# Mutating a minibinder against a Brevibacterium ATPase

The target was an ATPase from Brevibacterium, or possibly one domain of it. The site lay mostly on beta strands and their adjoining loops, mixing hydrophobic side chains with many acidic ones.

Target sequence: MTSSPVLRFSLVPWEDGVDLDIRTRLPVTAAEVWAQIADPAACGVWFAPYTREGDTLTFDAGDGETFTAEIIHCAEESDLMLDFADFGLTGFSLRPAEDDESTTEVIVTRPHPDCTAAADSIDSHVEGLWPSHLELLAAQLGHPMDSQGNPDVHAEAFTALTNEARVNAIEESR

Starting 78-residue minibinder: MDEEKEELLKKIYEKLKEKQGENYNEESINNAIKHLEKYSPEELAQILQAIAEDDFKALKEILMEKEYFLIRWILRRR

Modelled complex:
Amino acid sequence: MTSSPVLRFSLVPWEDGVDLDIRTRLPVTAAEVWAQIADPAACGVWFAPYTREGDTLTFDAGDGETFTAEIIHCAEESDLMLDFADFGLTGFSLRPAEDDESTTEVIVTRPHPDCTAAADSIDSHVEGLWPSHLELLAAQLGHPMDSQGNPDVHAEAFTALTNEARVNAIEESR
Amino acid sequence: MDEEKEELLKKIYEKLKEKQGENYNEESINNAIKHLEKYSPEELAQILQAIAEDDFKALKEILMEKEYFLIRWILRRR
Repeated sequence: MTSSPVLRFSLVPWEDGVDLDIRTRLPVTAAEVWAQIADPAACGVWFAPYTREGDTLTFDAGDGETFTAEIIHCAEESDLMLDFADFGLTGFSLRPAEDDESTTEVIVTRPHPDCTAAADSIDSHVEGLWPSHLELLAAQLGHPMDSQGNPDVHAEAFTALTNEARVNAIEESR
Repeated sequence: MDEEKEELLKKIYEKLKEKQGENYNEESINNAIKHLEKYSPEELAQILQAIAEDDFKALKEILMEKEYFLIRWILRRR
């Protein structure tokens, strides 16, 4: 019996900024994860279907609504950074496990200029969508999480992360 | 292409590779270098020094927002 994957949340500090990381380990290869991102129809199952024109991605949000992102950086099977017009910079990192290339850590990174901005962003629906997207991605790869995409399951983790970010913001101001 | 600028970009490439260590990703570094081609030789020299010193405040002041986050993200890989 295999255990369900879990999401892990963290703040990664930099000298004058902080990254919000949302990550999960999946017993699949980086190539398998990448295929679910690079195929517009497959991406539509866990995130949103898209068309590409140059470095511009146009996502179909349903009901005739669209949103866009620019590809800032793309390294096949490894890294993708998108600048969403409405949501800002979002990074995807695929890190094969050192001792098991059949296992990949999938990391969504949301950079922020400081811990106050990160805390405010965690309170917004934008950050709350990424856990659900990663759960759907995991399910599409054959590894559903126990939460089954229910954002309420992550509410305690987000509250704890928000409190951490606000405490860190107070320490940075001293 | 300006020879001074090409030499600085090569030095930045090698510094990023050095910072990433054994797990460096050539495609990622090459893509980052393409984003840096817009900067002047004076700015590239400052960028190189800031990378070498892990001076992210200096990087943030020199780089446009997208390049700053890209360089910061590349340096996390190490």

All structures and binding effects here were predicted by computer, not measured. Each round mutated the parent sequence, meaning the best design up to that point.

## Round 1: R72Y

Binder Arg72, in helix 5, lay against target Trp14 and formed a salt bridge with Asp19. With tyrosine there, predicted affinity decreased sharply. No reliable binding pose emerged, possibly because a neutral ring could not replace the charge pairing.

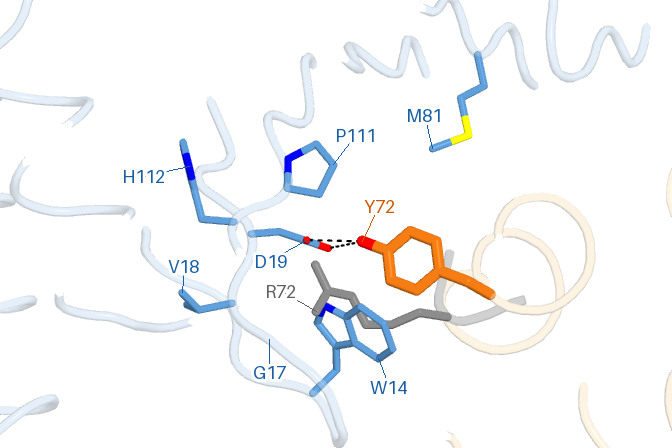
R72Y near target Trp14 and Asp19, with the old side chain gray, the new one orange and target residues blue. Dashes in these pictures mark polar contacts in a single prediction; the text follows the consensus of the predictions, so the two can differ.

## Round 2: R72H and W73Y

Arg72 changed along with binder Trp73, which covered target His73, Asp79, Leu80, Met81, Gly91 and Phe92. The variant was predicted to bind more weakly, and its placement was uncertain. Losing the Asp19 salt bridge could again have mattered, although tyrosine's share was unknown.

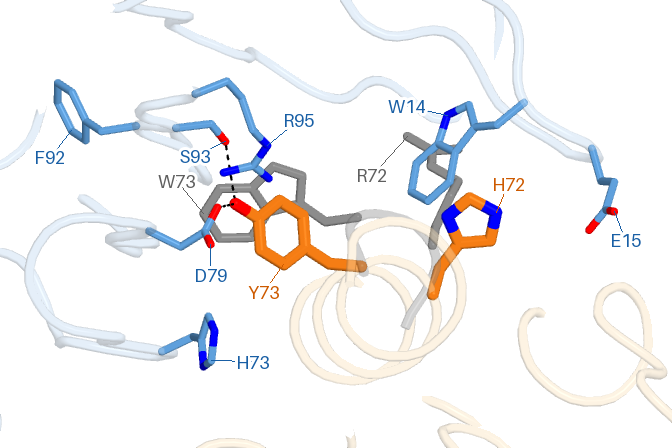
R72H and W73Y with target Trp14, His73, Asp79 and Phe92.

## Round 3: R72N and R76L

Both binder arginines touched target Trp14 and paired with Asp19, and Arg76 also paired with Asp21. Predicted affinity decreased. The complex could not be modelled confidently, perhaps because two positive charges had vanished opposite an acidic patch. The starting design remained the parent.

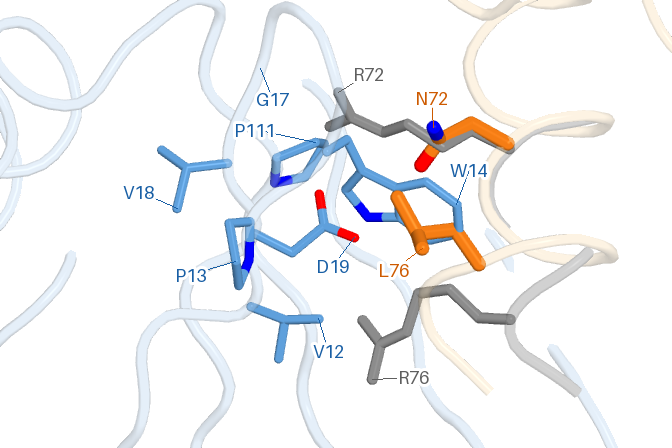
R72N and R76L laid onto the earlier design's pose, near target Val12, Trp14 and Asp19.

## Round 4: F56G and W73F

Binder Phe56, in helix 4, rested on target Trp14 and Glu15, while Trp73 covered the patch around Met81. This pair was predicted to bind more tightly and was carried forward.

Gly56 made a backbone hydrogen bond to Glu15, and Phe73 kept the tryptophan's contacts except Phe92. Binder Leu75 now reached Trp14, binder Ile74 touched target His73, and Arg72 bonded to the target's Val18 backbone. Less bulk may have let helix 5 settle better, but neither mutation was tested alone.

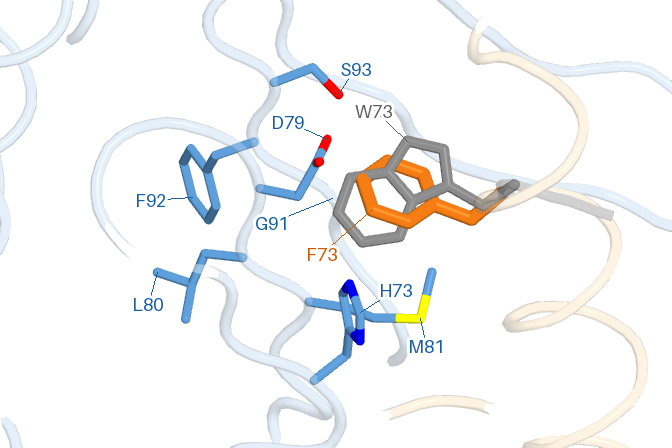
W73F among target His73, Asp79, Leu80, Met81 and Gly91.

## Round 5: S28R and R77Q

Binder Ser28, in helix 2, hydrogen-bonded to target His73. Binder Arg77 bonded to Ser78 and Asp79 but sat against the like-charged Arg95. Predicted affinity increased, and both mutations joined the parent sequence.

Arg28 took over the Ser78 hydrogen bond and Asp79 salt bridge, while Gln77 touched Asp79 and bonded to Ser93. Together they plausibly kept a partner for Asp79 while relieving repulsion from Arg95.

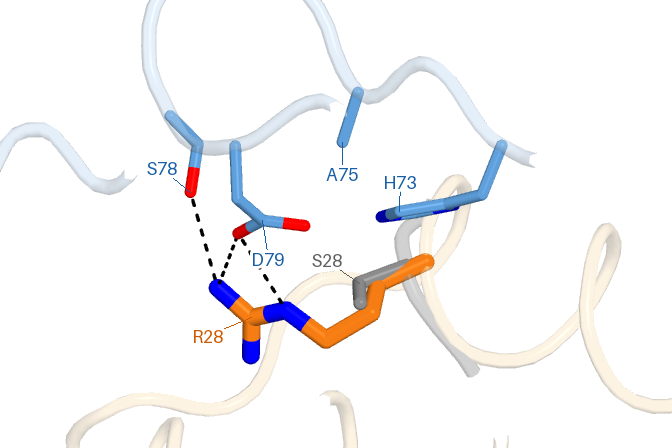
S28R beside target His73, Ser78 and Asp79.

## Round 6: D55N and R76K

Binder Asp55, in a loop, sat near the like-charged target Glu15. Arg76 now touched Val12, paired with Asp19 and Asp21, and made a backbone hydrogen bond to Arg95. The result was a large decrease in predicted affinity. Without a trustworthy pose, contacts could not show which mutation was responsible.

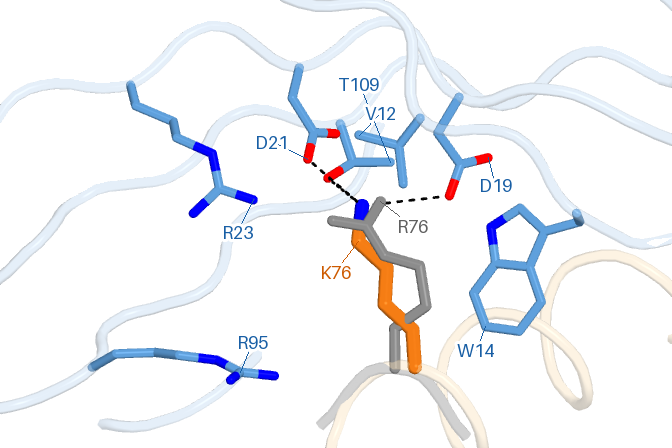
R76K near target Val12, Asp19, Asp21 and Arg95.

## Round 7: R76K

Here lysine alone replaced the binder arginine that bridged target Asp19 and Asp21. The design was predicted to bind much more weakly and again lacked a dependable pose. D55N was therefore not needed for such a loss: in this parent, keeping the positive charge at 76 was not enough.

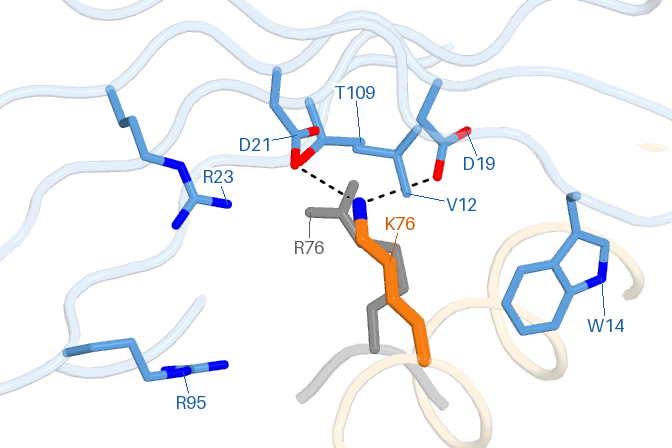
R76K with target Trp14, Asp19, Asp21 and Arg23.

## Round 8: Q77E

Binder Gln77 touched target Asp79 and hydrogen-bonded to Ser93. Glutamate decreased predicted affinity. It formed a salt bridge with Arg95 but gave up both earlier contacts, and binder Arg28 ended up near Arg95. A neutral amide probably suited this spot between opposite charges better.

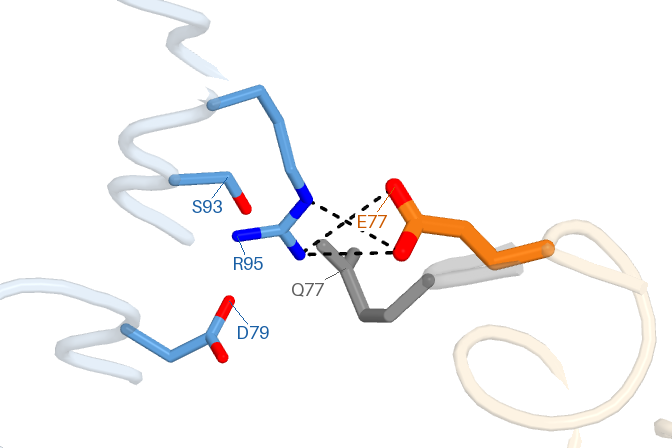
Q77E near target Asp79, Ser93 and Arg95.

## Round 9: E27K and D55V

Binder Glu27, in helix 2, lay on target Ala75 and bonded to the Glu76 backbone, while Asp55 neighbored Glu15. Predicted affinity decreased steeply, with no convincing pose. Removing acids near an acidic target might have seemed helpful, but Glu27's hydrogen bond or Asp55's role in shaping its loop may have counted for more.

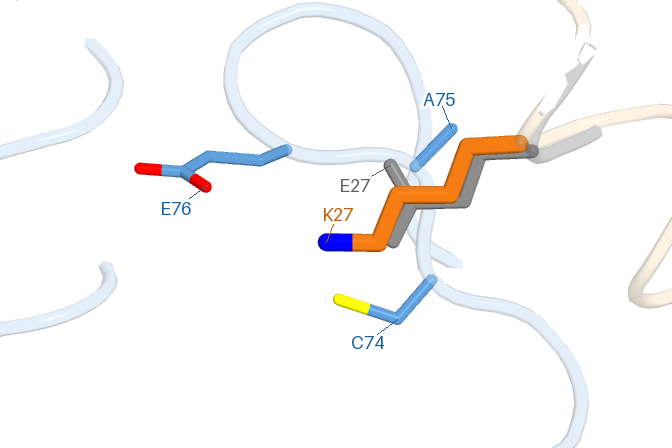
E27K beside target Cys74, Ala75 and Glu76.

## Round 10: N25K

Binder Asn25, in a loop, by now only grazed target Ala75 and Ser78. The lysine variant was predicted to bind more tightly and became the parent. Lys25 rested against Ser78, and binder Arg72 gained contact with target Gly17. Longer reach and a positive charge near an acidic region may have helped, though no new salt bridge appeared.

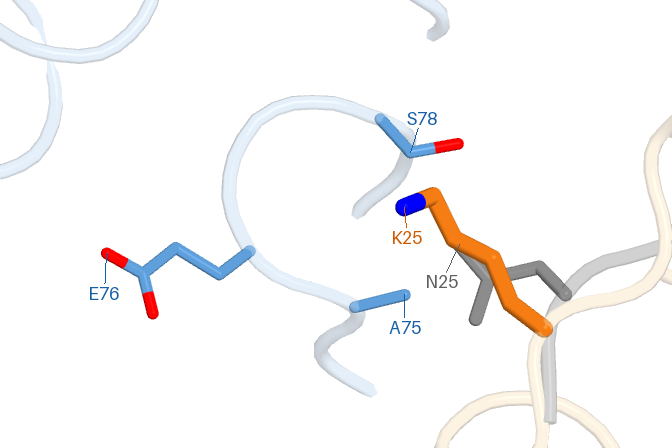
N25K near target Ala75, Glu76 and Ser78.

## Round 11: Q20L and R76K

Binder Gln20, in helix 1, had no consistent target contact. Arg76 touched Trp14 and paired with Asp19 and Asp21, close to target Arg23. Predicted affinity increased, and both mutations were kept.

Lys76 retained Trp14 and both salt bridges, added Thr109 and a backbone hydrogen bond to Arg95, and no longer crowded Arg23. Binder Lys25 bonded to Ser78 and binder Lys60 reached Pro113, while Leu20 stayed off the interface. Since R76K had been so costly earlier, its effect apparently depended on Leu20, Lys25 or both, in a way the contacts did not explain.

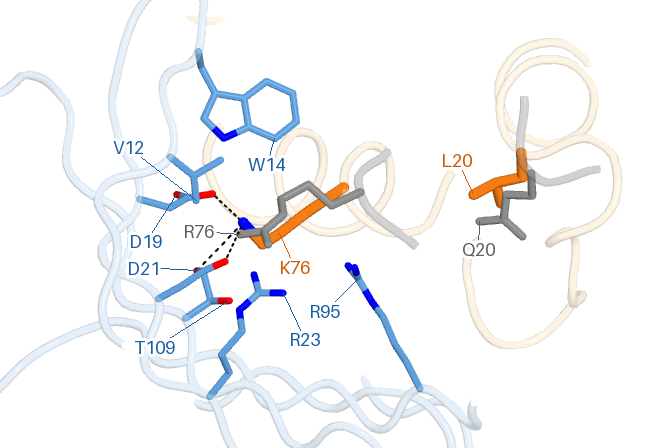
R76K, made with Q20L, near target Trp14, Asp19, Asp21 and Thr109.

## Round 12: K60M and R72Q

Binder Lys60, in helix 4, bonded to the backbones of target Asp16 and Pro113. Arg72 touched Trp14, paired with Asp19 and bonded to the Val18 and His112 backbones. The double mutant was predicted to bind far more weakly. Met60 merely touched Asp16, and Gln72 only Trp14, so the loss of that whole polar network was the likely cause.

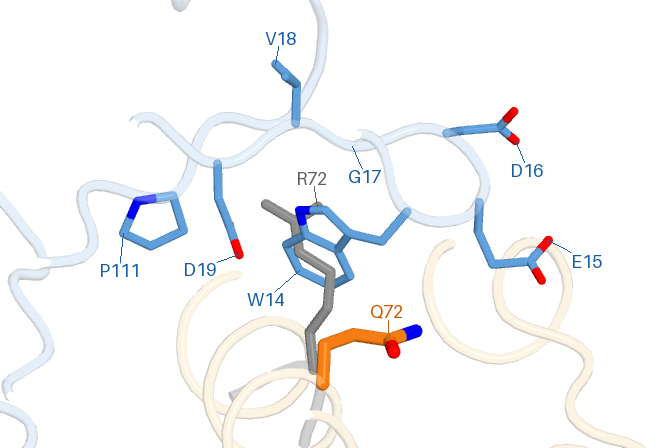
R72Q with target Trp14, Val18 and Asp19.

## Round 13: H35E and F73H

Binder His35, in helix 2, touched target Ile72 and bonded to its backbone, while Phe73 covered the Met81 patch. A large decrease in predicted affinity followed. Glu35 made no lasting contact, and the new binder histidine at 73 reached only Met81. A smaller, polar ring probably covered this patch poorly, though H35E may also have contributed.

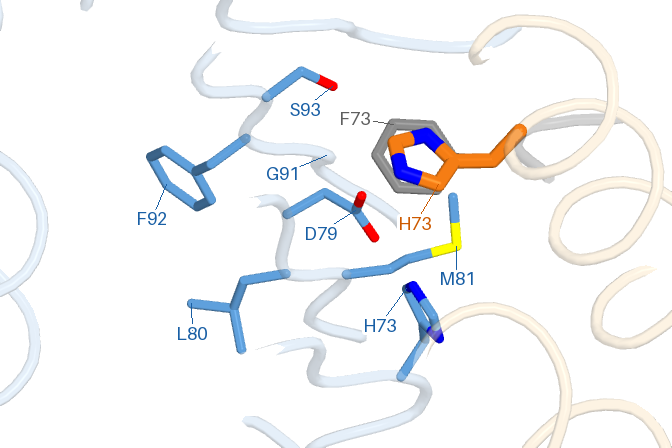
F73H among target His73, Asp79, Leu80 and Met81.

## Round 14: R28D and G56F

Binder Arg28 formed a salt bridge with target Asp79, and Gly56 made a backbone bond to Glu15. These mutations decreased predicted affinity substantially. Asp28 bonded to target His73 but put a negative charge beside Asp79. Phe56 regained Trp14 and kept the Glu15 bond, while binder Lys60 lost its bond to Asp16. The charge reversal was a plausible culprit, but the restored bulk could not be cleared.

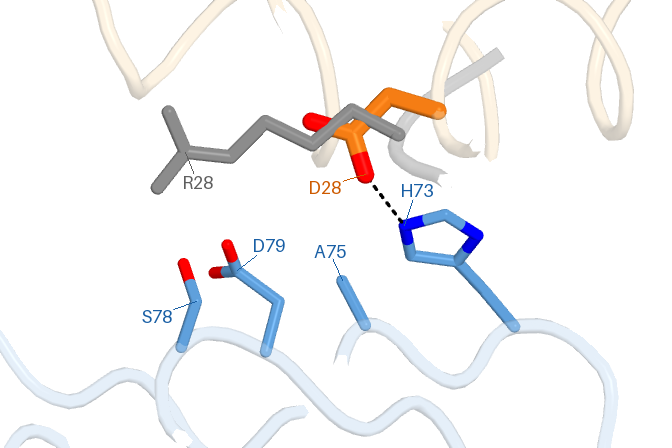
R28D near target His73, Ser78 and Asp79.

## Round 15: I74Q and K76N

Binder Ile74 only brushed target His73, whereas Lys76 paired with Asp19 and Asp21. The variant was predicted to bind much more weakly, with no pose worth trusting. Short, neutral asparagine could not supply those salt bridges, and glutamine at 74 might have disturbed the binder's own packing.

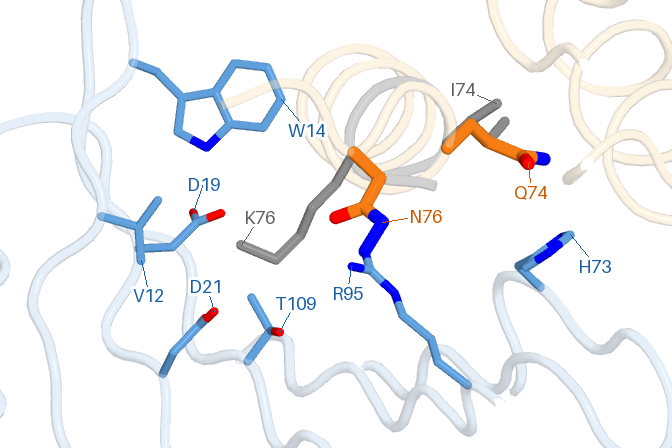
I74Q and K76N with target Asp19, Asp21, His73 and Thr109.

## Round 16: D2S and H35M

Binder Asp2 had no regular target contact, and His35 held the target's Ile72 backbone. Predicted affinity was essentially unchanged, so the parent stayed. Ser2 remained off the interface, Met35 just skimmed Ile72, and binder Asn31 lost its contacts with target His73 and Cys74. These contacts seemed dispensable, which pointed toward F73H in round 13, although glutamate at 35 could have carried its own penalty.

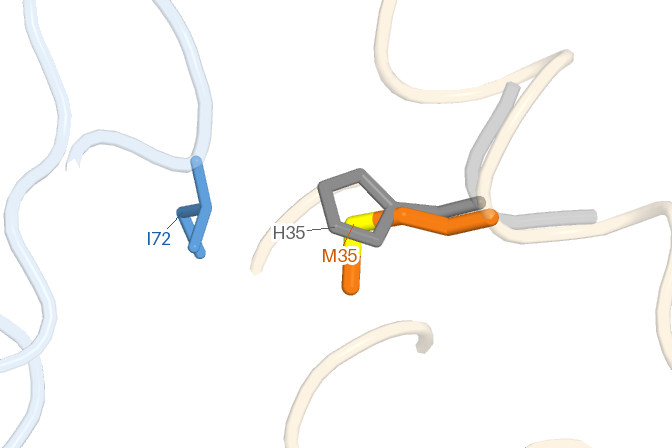
H35M beside target Ile72.

## Round 17: I71V

Binder Ile71 lay in helix 5 without a persistent target contact. Valine left predicted affinity about the same and was not adopted. It too stayed clear of the target, so one methyl group fewer apparently mattered little.

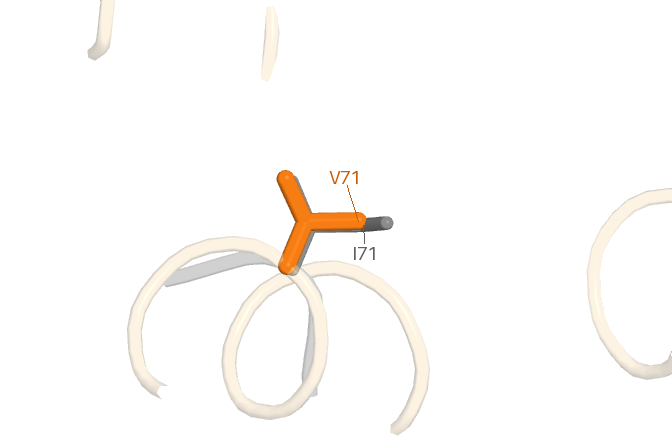
I71V, with no target residue close enough to draw.

## Round 18: D54Y

Binder Asp54, in a loop, made only glancing contact with target Glu15. The tyrosine variant was predicted to bind more weakly and was dropped. Tyr54 hardly reached Glu15 either, and small shifts around binder Arg72 and Lys76 did not explain the loss.

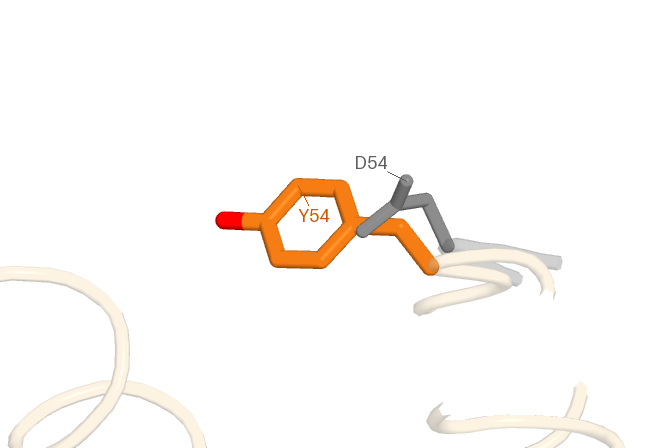
D54Y, with no target residue near enough to be shown.

## The final design

The best design came from round 11 and carried Q20L, N25K, S28R, F56G, W73F, R76K and R77Q. It was predicted to bind far more tightly than the start, with a confidently modelled interface.

Final sequence: MDEEKEELLKKIYEKLKEKLGENYKEERINNAIKHLEKYSPEELAQILQAIAEDDGKALKEILMEKEYFLIRFILKQR

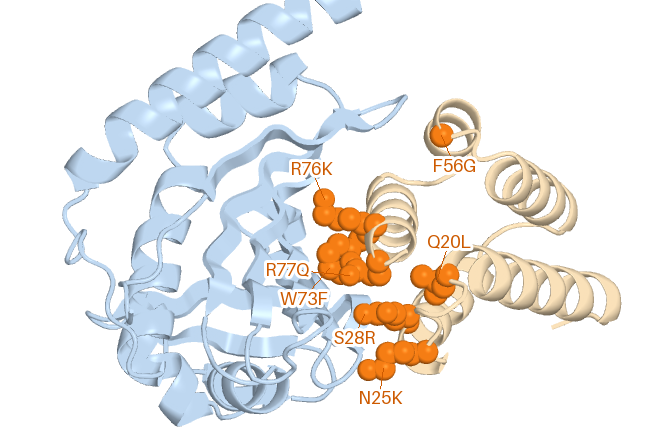
The final complex, with the target pale blue, the binder pale orange and side chains that differ from the start as orange spheres.

## What this target wants from a binder

The predictions favored an interface built on helix 5, with positive side chains at binder positions 72 and 76 facing target Asp19 and Asp21 beside Trp14. Every variant lacking Arg72 lost predicted affinity, while the choice of lysine or arginine at 76 depended on the rest of the sequence. Position 73 favored a hydrophobic ring over the Met81 patch, with phenylalanine arriving alongside glycine at 56. Binder Phe69 supplied further hydrophobic contact around target Leu89 and Pro111, but was never varied.

Around that core, the predictions favored Arg28 opposite Asp79 together with neutral Gln77, and Lys25 near Ser78. The best design also kept Lys60 bonding to target loop backbones and Glu27 bonding to the Glu76 backbone. Methionine at 35 and valine at 71 were tolerated.

The predictions argued against glutamate at 77, tyrosine at 54 and, on evidence from paired mutations, an acid at 28, histidine at 73 or a neutral residue at 76. Simply stripping acids from the binder brought no predicted gain, so positive charge seemed most useful where it had a specific partner.